Substitutions in a minibinder against a winged helix-turn-helix regulator

The target was a winged helix-turn-helix transcriptional regulator.

Target sequence: MNVYILYMEADRSIFVETFGGAPYVRVLDFLLTFRDFDYSKSQVAKEAGVARATIEKIWKTLLNKGFIAKTRIIGRATMYKLNTKNPEIKALLELDFKISQAKTEEAFNKDKQKILA

Starting minibinder: MTEQQKLSLEILDIVLEAVKSKGEKKKELGEKLEKKMQKEPEPYRRAVKIIYKAKKAGPKATEEQKKAMRKALRFLKGEDPLLYLAAQQLPQ

Predicted starting complex, target first:
Amino acid sequence: MNVYILYMEADRSIFVETFGGAPYVRVLDFLLTFRDFDYSKSQVAKEAGVARATIEKIWKTLLNKGFIAKTRIIGRATMYKLNTKNPEIKALLELDFKISQAKTEEAFNKDKQKILA
Amino acid sequence: MTEQQKLSLEILDIVLEAVKSKGEKKKELGEKLEKKMQKEPEPYRRAVKIIYKAKKAGPKATEEQKKAMRKALRFLKGEDPLLYLAAQQLPQ
């Protein structure tokens, strides 16, 4: 699989569609979407389609903001998970939920308005 | 909008109510959910089952289950956002 295909899949996310597909947003979308498990920094870079140099800066930002937390070490890899106890992360999860719900409800309401007109 | 979108919205509403419910009401909502999920076409129904199975396994989930869950979540988030939201609410 090449990077172009990964970008196409990420662009279909309502979160990415709303905020754009910059590397930071793609990494955040991955963490929000796959929040049930932990991942290494390298796994996230690969899955979000982000270069190694780019992920280093993003990871420092995520750690500094308390958006991710270390969970365990497996061999030489440090594993991290979305910090769902962080109030900003809770707000982002709620936002992602409401954006998805609102966009679908808007399409439904527009179809209903066409029927009534 | 589409019949599938309407079905996915119904499923989401059932799941959200079930999360807030206990006892017999939760059991009834679970049965209603199972019936509604049978109407989802493949591969949507399979995607939800994959996600549920991985969530249930929790820390014991294999790398294969985690990988399958990632593919299923990506698929749903892109193709059926309402069903994606419902699947995310499923218990671990």
């Amino acid at each position: 699989m090449n990077v172009y295909i990964l970008y196409m899949e990420a662009d279909r996310s309502i979160f990415v569609e709303t905020f754009g597909g910059a590397p930071y947003v793609r990494v955040l979308d991955f963490l929000l979407t796959f929040r049930d498990f932990d991942y290494s920094k390298s796994q996230v870079a690969k899955e979000a389609g982000v270069a190694r140099a780019t992920i280093e800066k993003i990871w420092k930002t995520l750690l500094n903001k308390g958006f991710i937390a270390k969970t365990r070490i497996i061999g030489r890899a440090t594993m991290y998970k979305l910090n769902t106890k962080n109030p900003e992360i809770k707000a982002l999860l709620e936002l992602d939920f409401k954006i998805s719900q609102a966009k679908t409800e808007e399409a439904f309401n527009k179809d209903k308005q066409k029927i009534l007109a | 909008m589409t019949e599938q979108q309407k079905l996915s919205l119904e499923i989401l509403d059932i799941v959200l109510e079930a999360v807030k419910s206990k006892g017999e009401k939760k059991k009834e909502l679970g049965e209603k959910l199972e019936k509604k999920m049978q109407k989802e076409p493949e591969p949507y129904r399979r995607a939800v089952k994959i996600i549920y199975k991985a969530k249930k396994a929790g820390p014991k989930a294999t790398e294969e289950q985690k990988k399958a869950m990632r593919k299923a979540l990506r698929f749903l988030k892109g193709e059926d956002p309402l069903l994606y939201l419902a699947a995310q609410q499923l218990p671990q």

All structures and effects described here were predicted computationally, and none was tested by experiment.

A first look at E79->D suggested no change in predicted binding. The shorter side chain in binder helix 4 kept the salt bridge to target R12, so either acid apparently sufficed. The starting design remained the baseline.

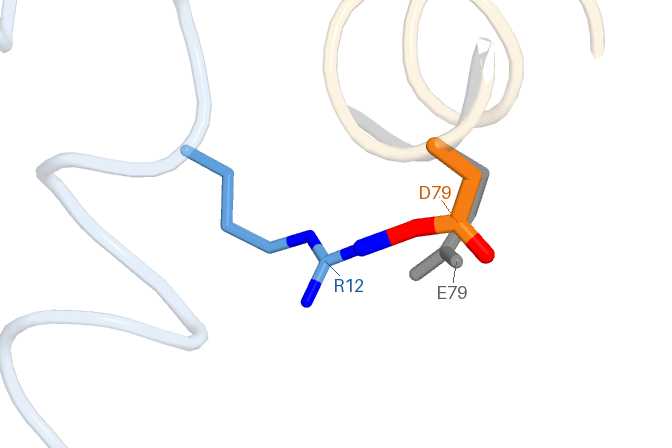
E79->D beside target R12, with the old side chain in gray, the new one in orange and target residues in blue. Each close-up shows one of several predicted models, with close polar atoms joined by dashes; the description keeps to bonds found in a majority of the models.

The L12->F variant was predicted to bind about as well as the baseline. Leucine and phenylalanine at this helix 1 position both rested against target F97, and the ring added no new partner.

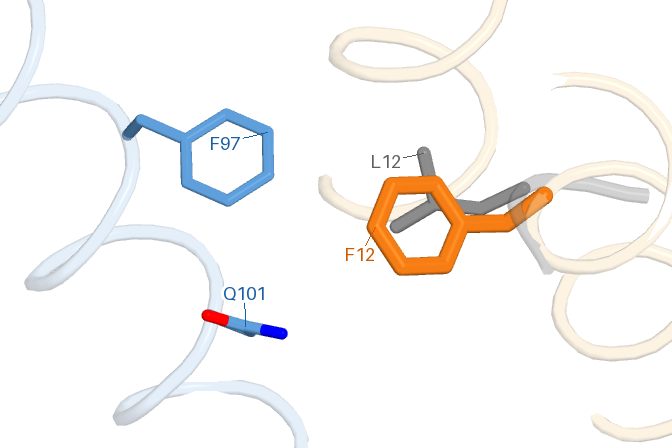
L12->F with target F97 and Q101.

If L85->T and Q89->L were made together, binding would probably be unaffected. In helix 5, threonine kept the contact of L85 with target F97 but lost that with S100. Position 89 only grazed target F97 with either side chain.

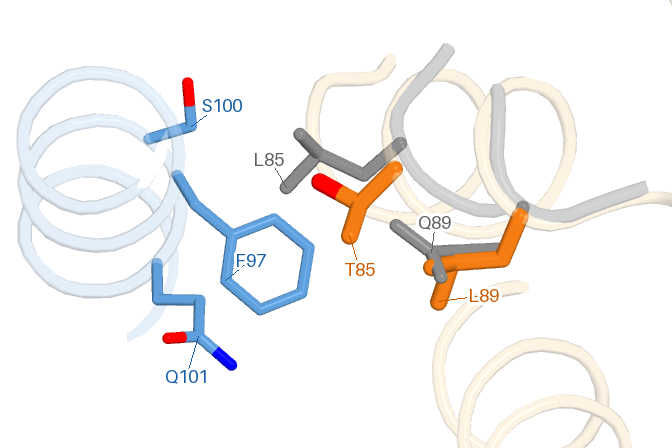
L85->T and Q89->L with target F97, S100 and Q101.

In this binder, R74->L with G78->M reduced predicted binding. R74, in helix 4, had lain against target F34 and held E47 by a salt bridge and a backbone hydrogen bond, whereas leucine found no stable partner. M78 packed against target R12, which glycine had only brushed, but the pose shifted and the binder lost its links from E79 to target R12 and Q92 to target D36. Removing the arginine was a plausible cause, although it was not tried alone.

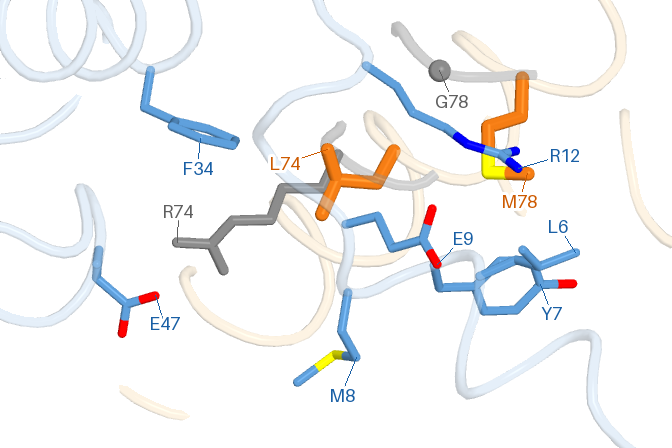
R74->L and G78->M with nearby target residues, including R12, F34 and E47.

Relative to the baseline, Q89->L alone seemed to leave predicted complex formation unchanged. Like glutamine, leucine hardly reached target F97, so its greasier surface probably had little to bury.

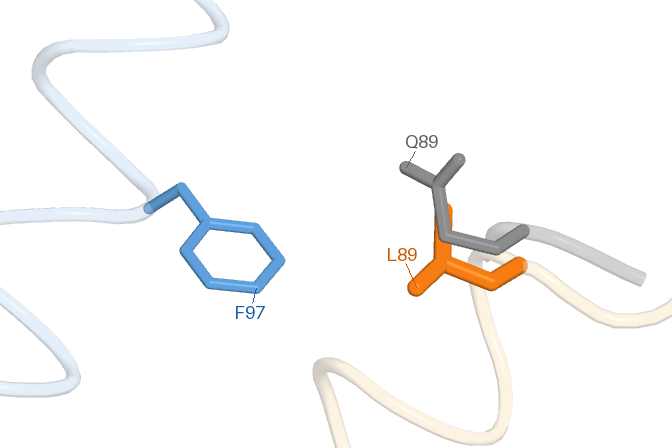
Q89->L with target F97.

L85->M appeared neutral for predicted binding. Methionine, like threonine before it, gave up target S100 but stayed on F97, suggesting that the S100 contact was dispensable in this pose.

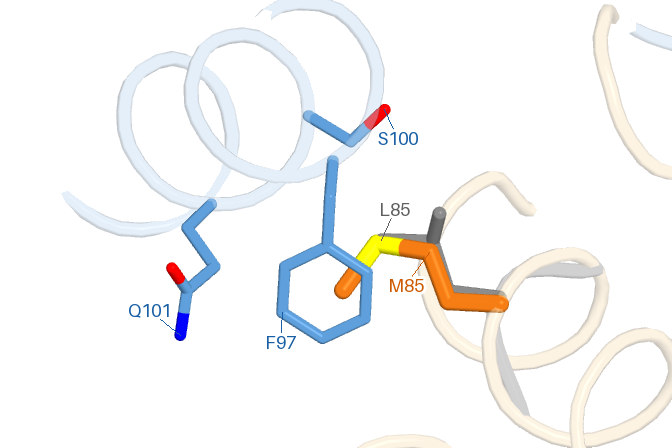
L85->M with target F97, S100 and Q101.

The variant combining R70->M and K77->T was predicted to be far less able to bind. In helix 4, R70 had lain across target F30, F34 and Y39 while pairing with E47. K77 had touched target S13, hydrogen-bonded to T33 and formed salt bridges with D29 and D96. Losing both positive charges opposite these acids may have been the cause, but no reliable pose emerged to show what the replacements did.

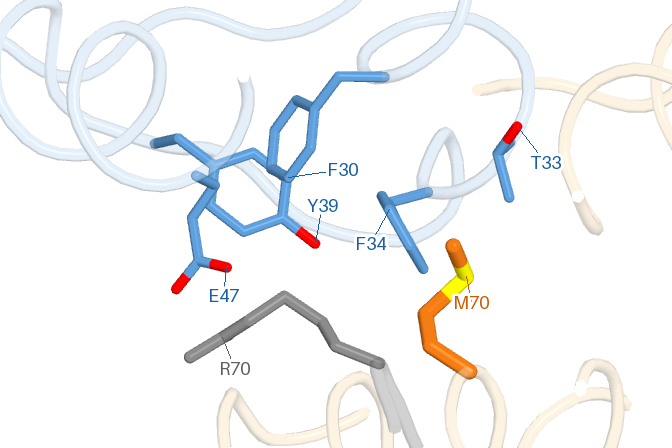
R70->M, with the variant laid onto the baseline pose, near target F30, T33, F34, Y39 and E47.

If L85->I were introduced, binding would probably stay much the same. Isoleucine retained target F97 and S100 and also reached Q101, to no evident benefit.

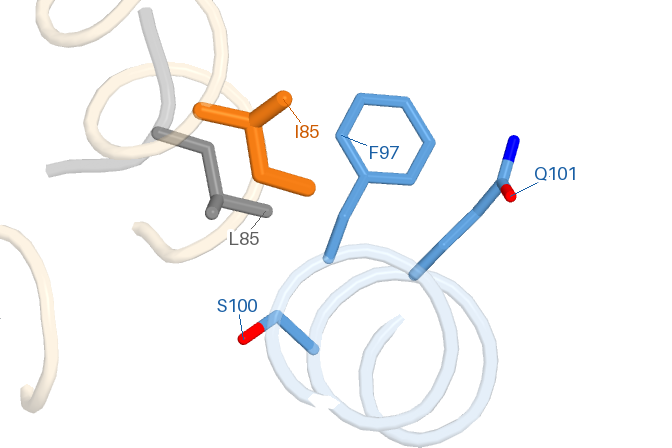
L85->I with target F97, S100 and Q101.

L73->S sharply reduced predicted binding. Leucine, in helix 4, had covered target T33 and F34, while serine touched only F34. Binder M69 also lost target D36, R74 lost target F34, and K77 lost its salt bridge to target D96. The small polar side chain probably left a gap that loosened the surrounding interface.

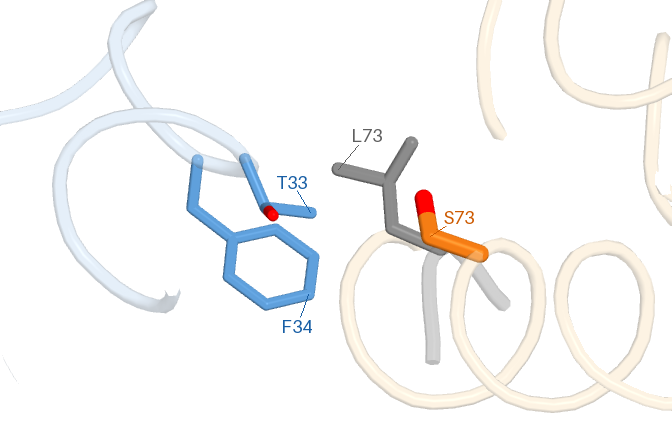
L73->S with target T33 and F34.

Compared with the baseline, R70->F with L82->V was predicted to disfavor complex formation. Phenylalanine packed against target F34, Y39 and E47, but lost F30 and could not form the salt bridge. In helix 5, V82 touched target T104 just as leucine had. The contacts therefore pointed to position 70, without isolating it.

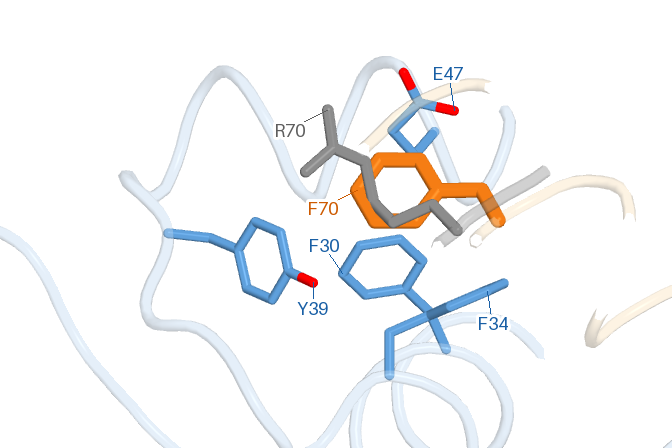
R70->F with target F30, F34, Y39 and E47.

K77->W appeared to help predicted binding greatly. It gave up the lysine's contacts, including the salt bridges to target D29 and D96, but tryptophan packed against target I14 and S100 and hydrogen-bonded to the backbone of R12. An indole suits such a site, offering both a broad nonpolar face and a hydrogen-bond donor.

The pose shifted, bringing binder Q5 onto target F108, P81 onto target T104 and K66 into a salt bridge with target D38. These gains and the ring's own contacts evidently outweighed the losses, which included the links from binder E79, Q88 and Q92 to target R12, R35 and D36, respectively. This variant became the baseline.

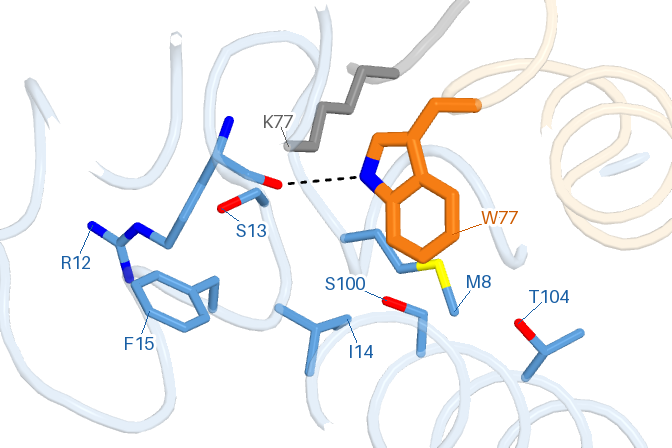
K77->W with nearby target residues, including R12, I14 and S100.

The variant carrying W77->K and G78->K was expected to bind far less well than this baseline. K77 returned to target D29, T33 and D96, the pose moved, and the new contacts of binder Q5, K66 and P81 disappeared. Position 78, previously without a stable partner, now placed a positive charge near target R12. Both the missing indole and charge repulsion could have contributed.

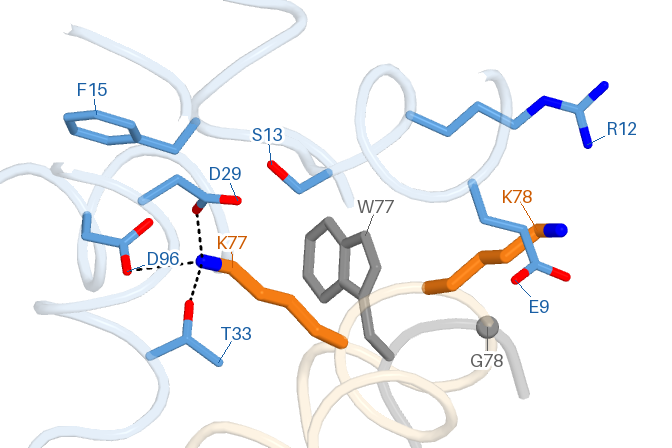
W77->K and G78->K with nearby target residues, including R12, D29, T33 and D96.

If L16->W were made, binding would probably be severely compromised. Both residues met target F97 from helix 1, while binder Q5 lost target F108 in the variant. The bulky ring may have displaced the helix, although the contacts alone did not explain so large an effect.

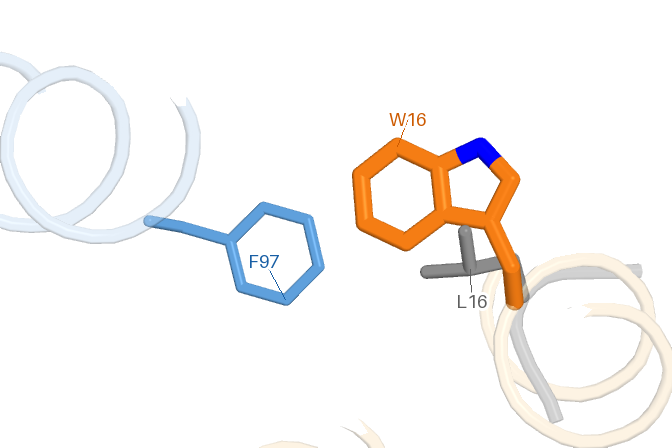
L16->W with target F97.

In this binder, Q5->M lowered predicted binding. Methionine lay against target F108 from helix 1, as glutamine had, but binder W77 lost its contact with target S100. How that distant change arose was unclear.

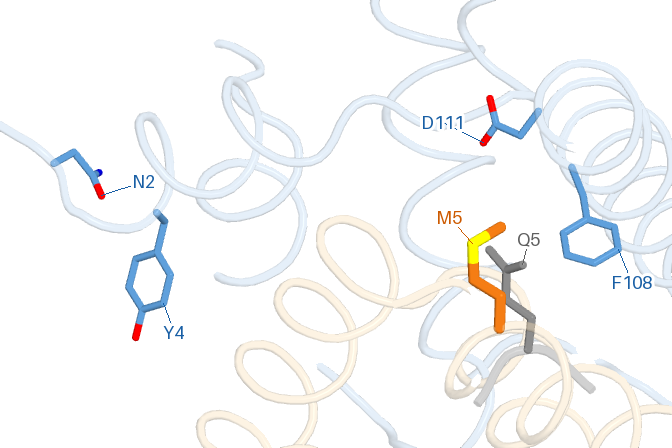
Q5->M with target N2, Y4, F108 and D111.

Against the same baseline, Q5->I with E63->I was predicted to disfavor the complex. I5 stayed on target F108, but I63, in helix 4, could not replace glutamate's hydrogen bond to target Q43. Binder P59 gained contacts with target R72 and K81, while M69 lost target D36, R70 lost target F30, and K55 approached the like-charged target R35. Either substitution could have been responsible.

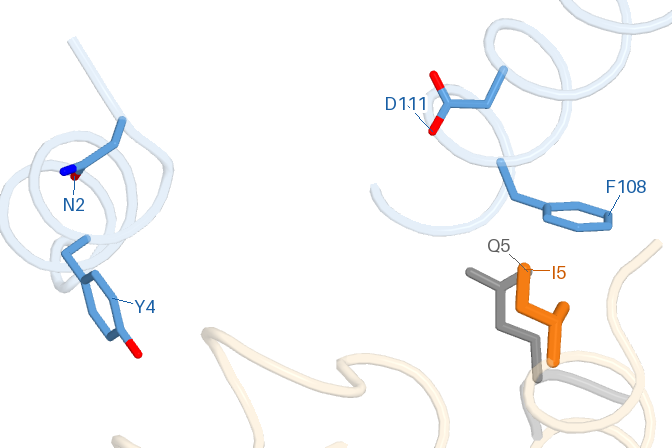
Q5->I with target N2, Y4, F108 and D111.

L12->V with L82->M appeared to hurt predicted binding badly. Valine lost the leucine's already marginal contact with target F97 and Q101, and M82 kept target T104 but exchanged F108 for E105. Although binder L9 reached target F108, M69 lost target D36 and R74 lost both target F34 and its salt bridge to E47. The disturbance thus seemed to spread to helix 4.

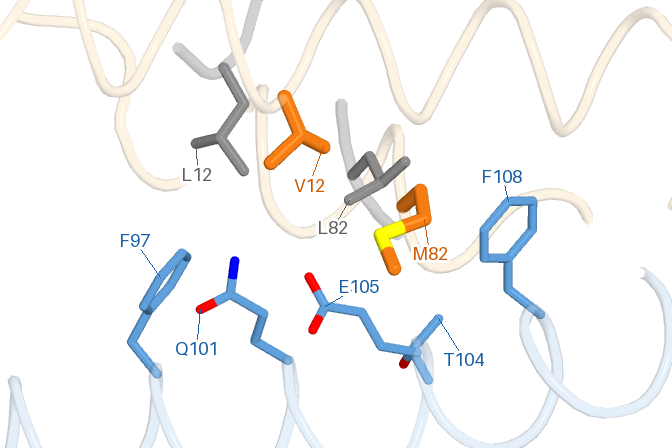
L82->M and L12->V with target F97, Q101, T104, E105 and F108.

The variant pairing L12->Y with G78->K was predicted to be better able to bind. Where leucine had only skimmed the target, tyrosine hydrogen-bonded to target Q101 and E105, polar partners well suited to its hydroxyl. Binder L85 gained target T104, while Q5 left target F108. K78, like glycine, had no stable partner, so tyrosine was the likelier contributor, though neither was tried alone. Both substitutions entered the baseline.

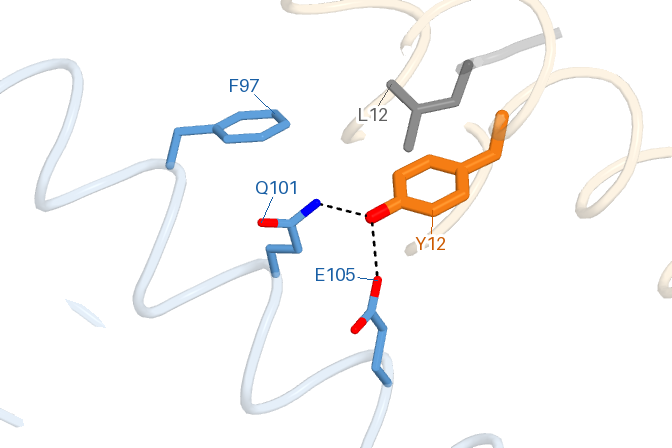
L12->Y with target F97, Q101 and E105.

If L85->I were made in this background, binding would probably be much weaker. Isoleucine kept target F97, S100 and T104 but lost Q101, which also lost its hydrogen bond to binder Y12. Binder M69 and R74 came away from target D36 and F34, respectively. Since the same substitution had been neutral in the starting design, the shifted pose and neighboring tyrosine may have left less room for a β-branched side chain.

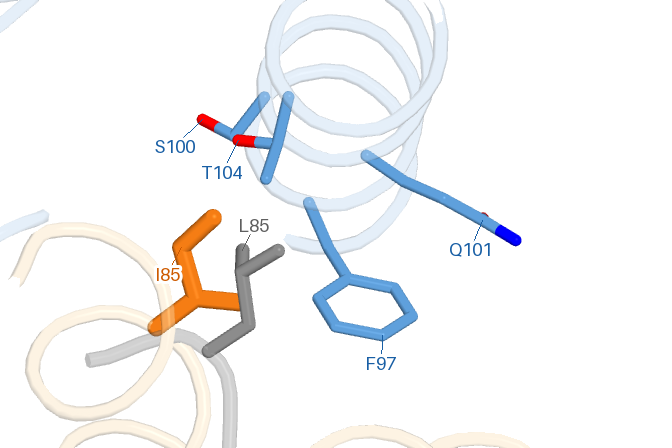
L85->I with target F97, S100, Q101 and T104.

W77->K on its own greatly reduced predicted binding. Lysine traded the indole's contacts with target R12, I14 and S100 for S13, T33 and a salt bridge to D29. As the pose shifted, binder Y12 gained target F97 but lost E105, L16 lost target F97, and E63 lost target Q43. This supported the inference that tryptophan set the position of the whole binder.

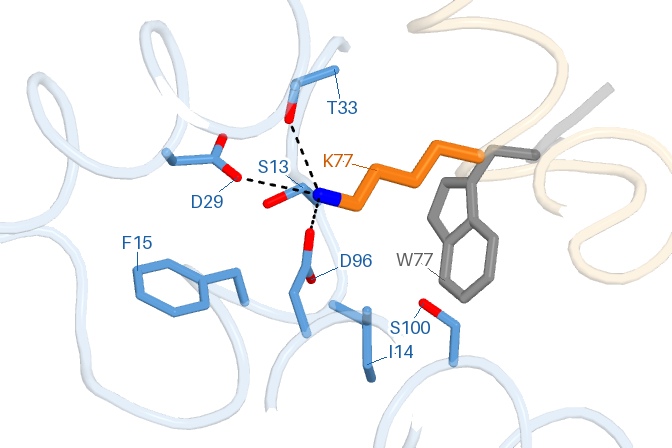
W77->K with nearby target residues, including I14, D29, T33 and S100.

The best design overall carried L12->Y, K77->W and G78->K. It had a confidently modelled interface and was predicted to bind far better than the starting design.

Final minibinder: MTEQQKLSLEIYDIVLEAVKSKGEKKKELGEKLEKKMQKEPEPYRRAVKIIYKAKKAGPKATEEQKKAMRKALRFLWKEDPLLYLAAQQLPQ

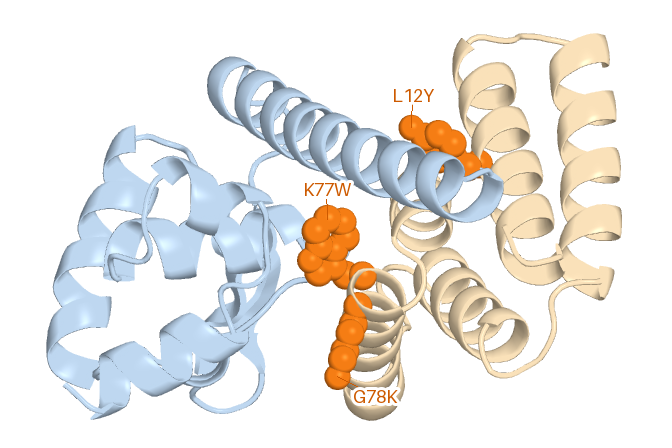
The final complex, with the target in pale blue, the binder in pale orange and side chains differing from the start as orange spheres.

The predictions favored a binder that held two regions of this target. Around target F34, helix 4 supplied the nonpolar L73 together with R70 and R74, arginines that could lie against aromatic rings while pairing with target E47. Binder K55 and K66 met target D36 and D38, and E63 hydrogen-bonded to target Q43. Along the target helix from F97 to F108, the favored side chains were leucines at binder positions 16, 82 and 85 and, with less certain credit, a hydrogen-bonding tyrosine at 12. The clearest preference was for tryptophan at 77, reaching target I14, S100 and the R12 backbone between these regions.

The predictions argued against serine at binder position 73, tryptophan at 16, methionine at 5, a return to lysine at 77, and isoleucine at 85 in the final background. Variants that removed either arginine also fared worse, though always with a second substitution. Positions 79 and 89 tolerated the changes tried in the starting pose. Overall, the models favored shape and hydrogen bonding suited to each site over simply adding nonpolar surface.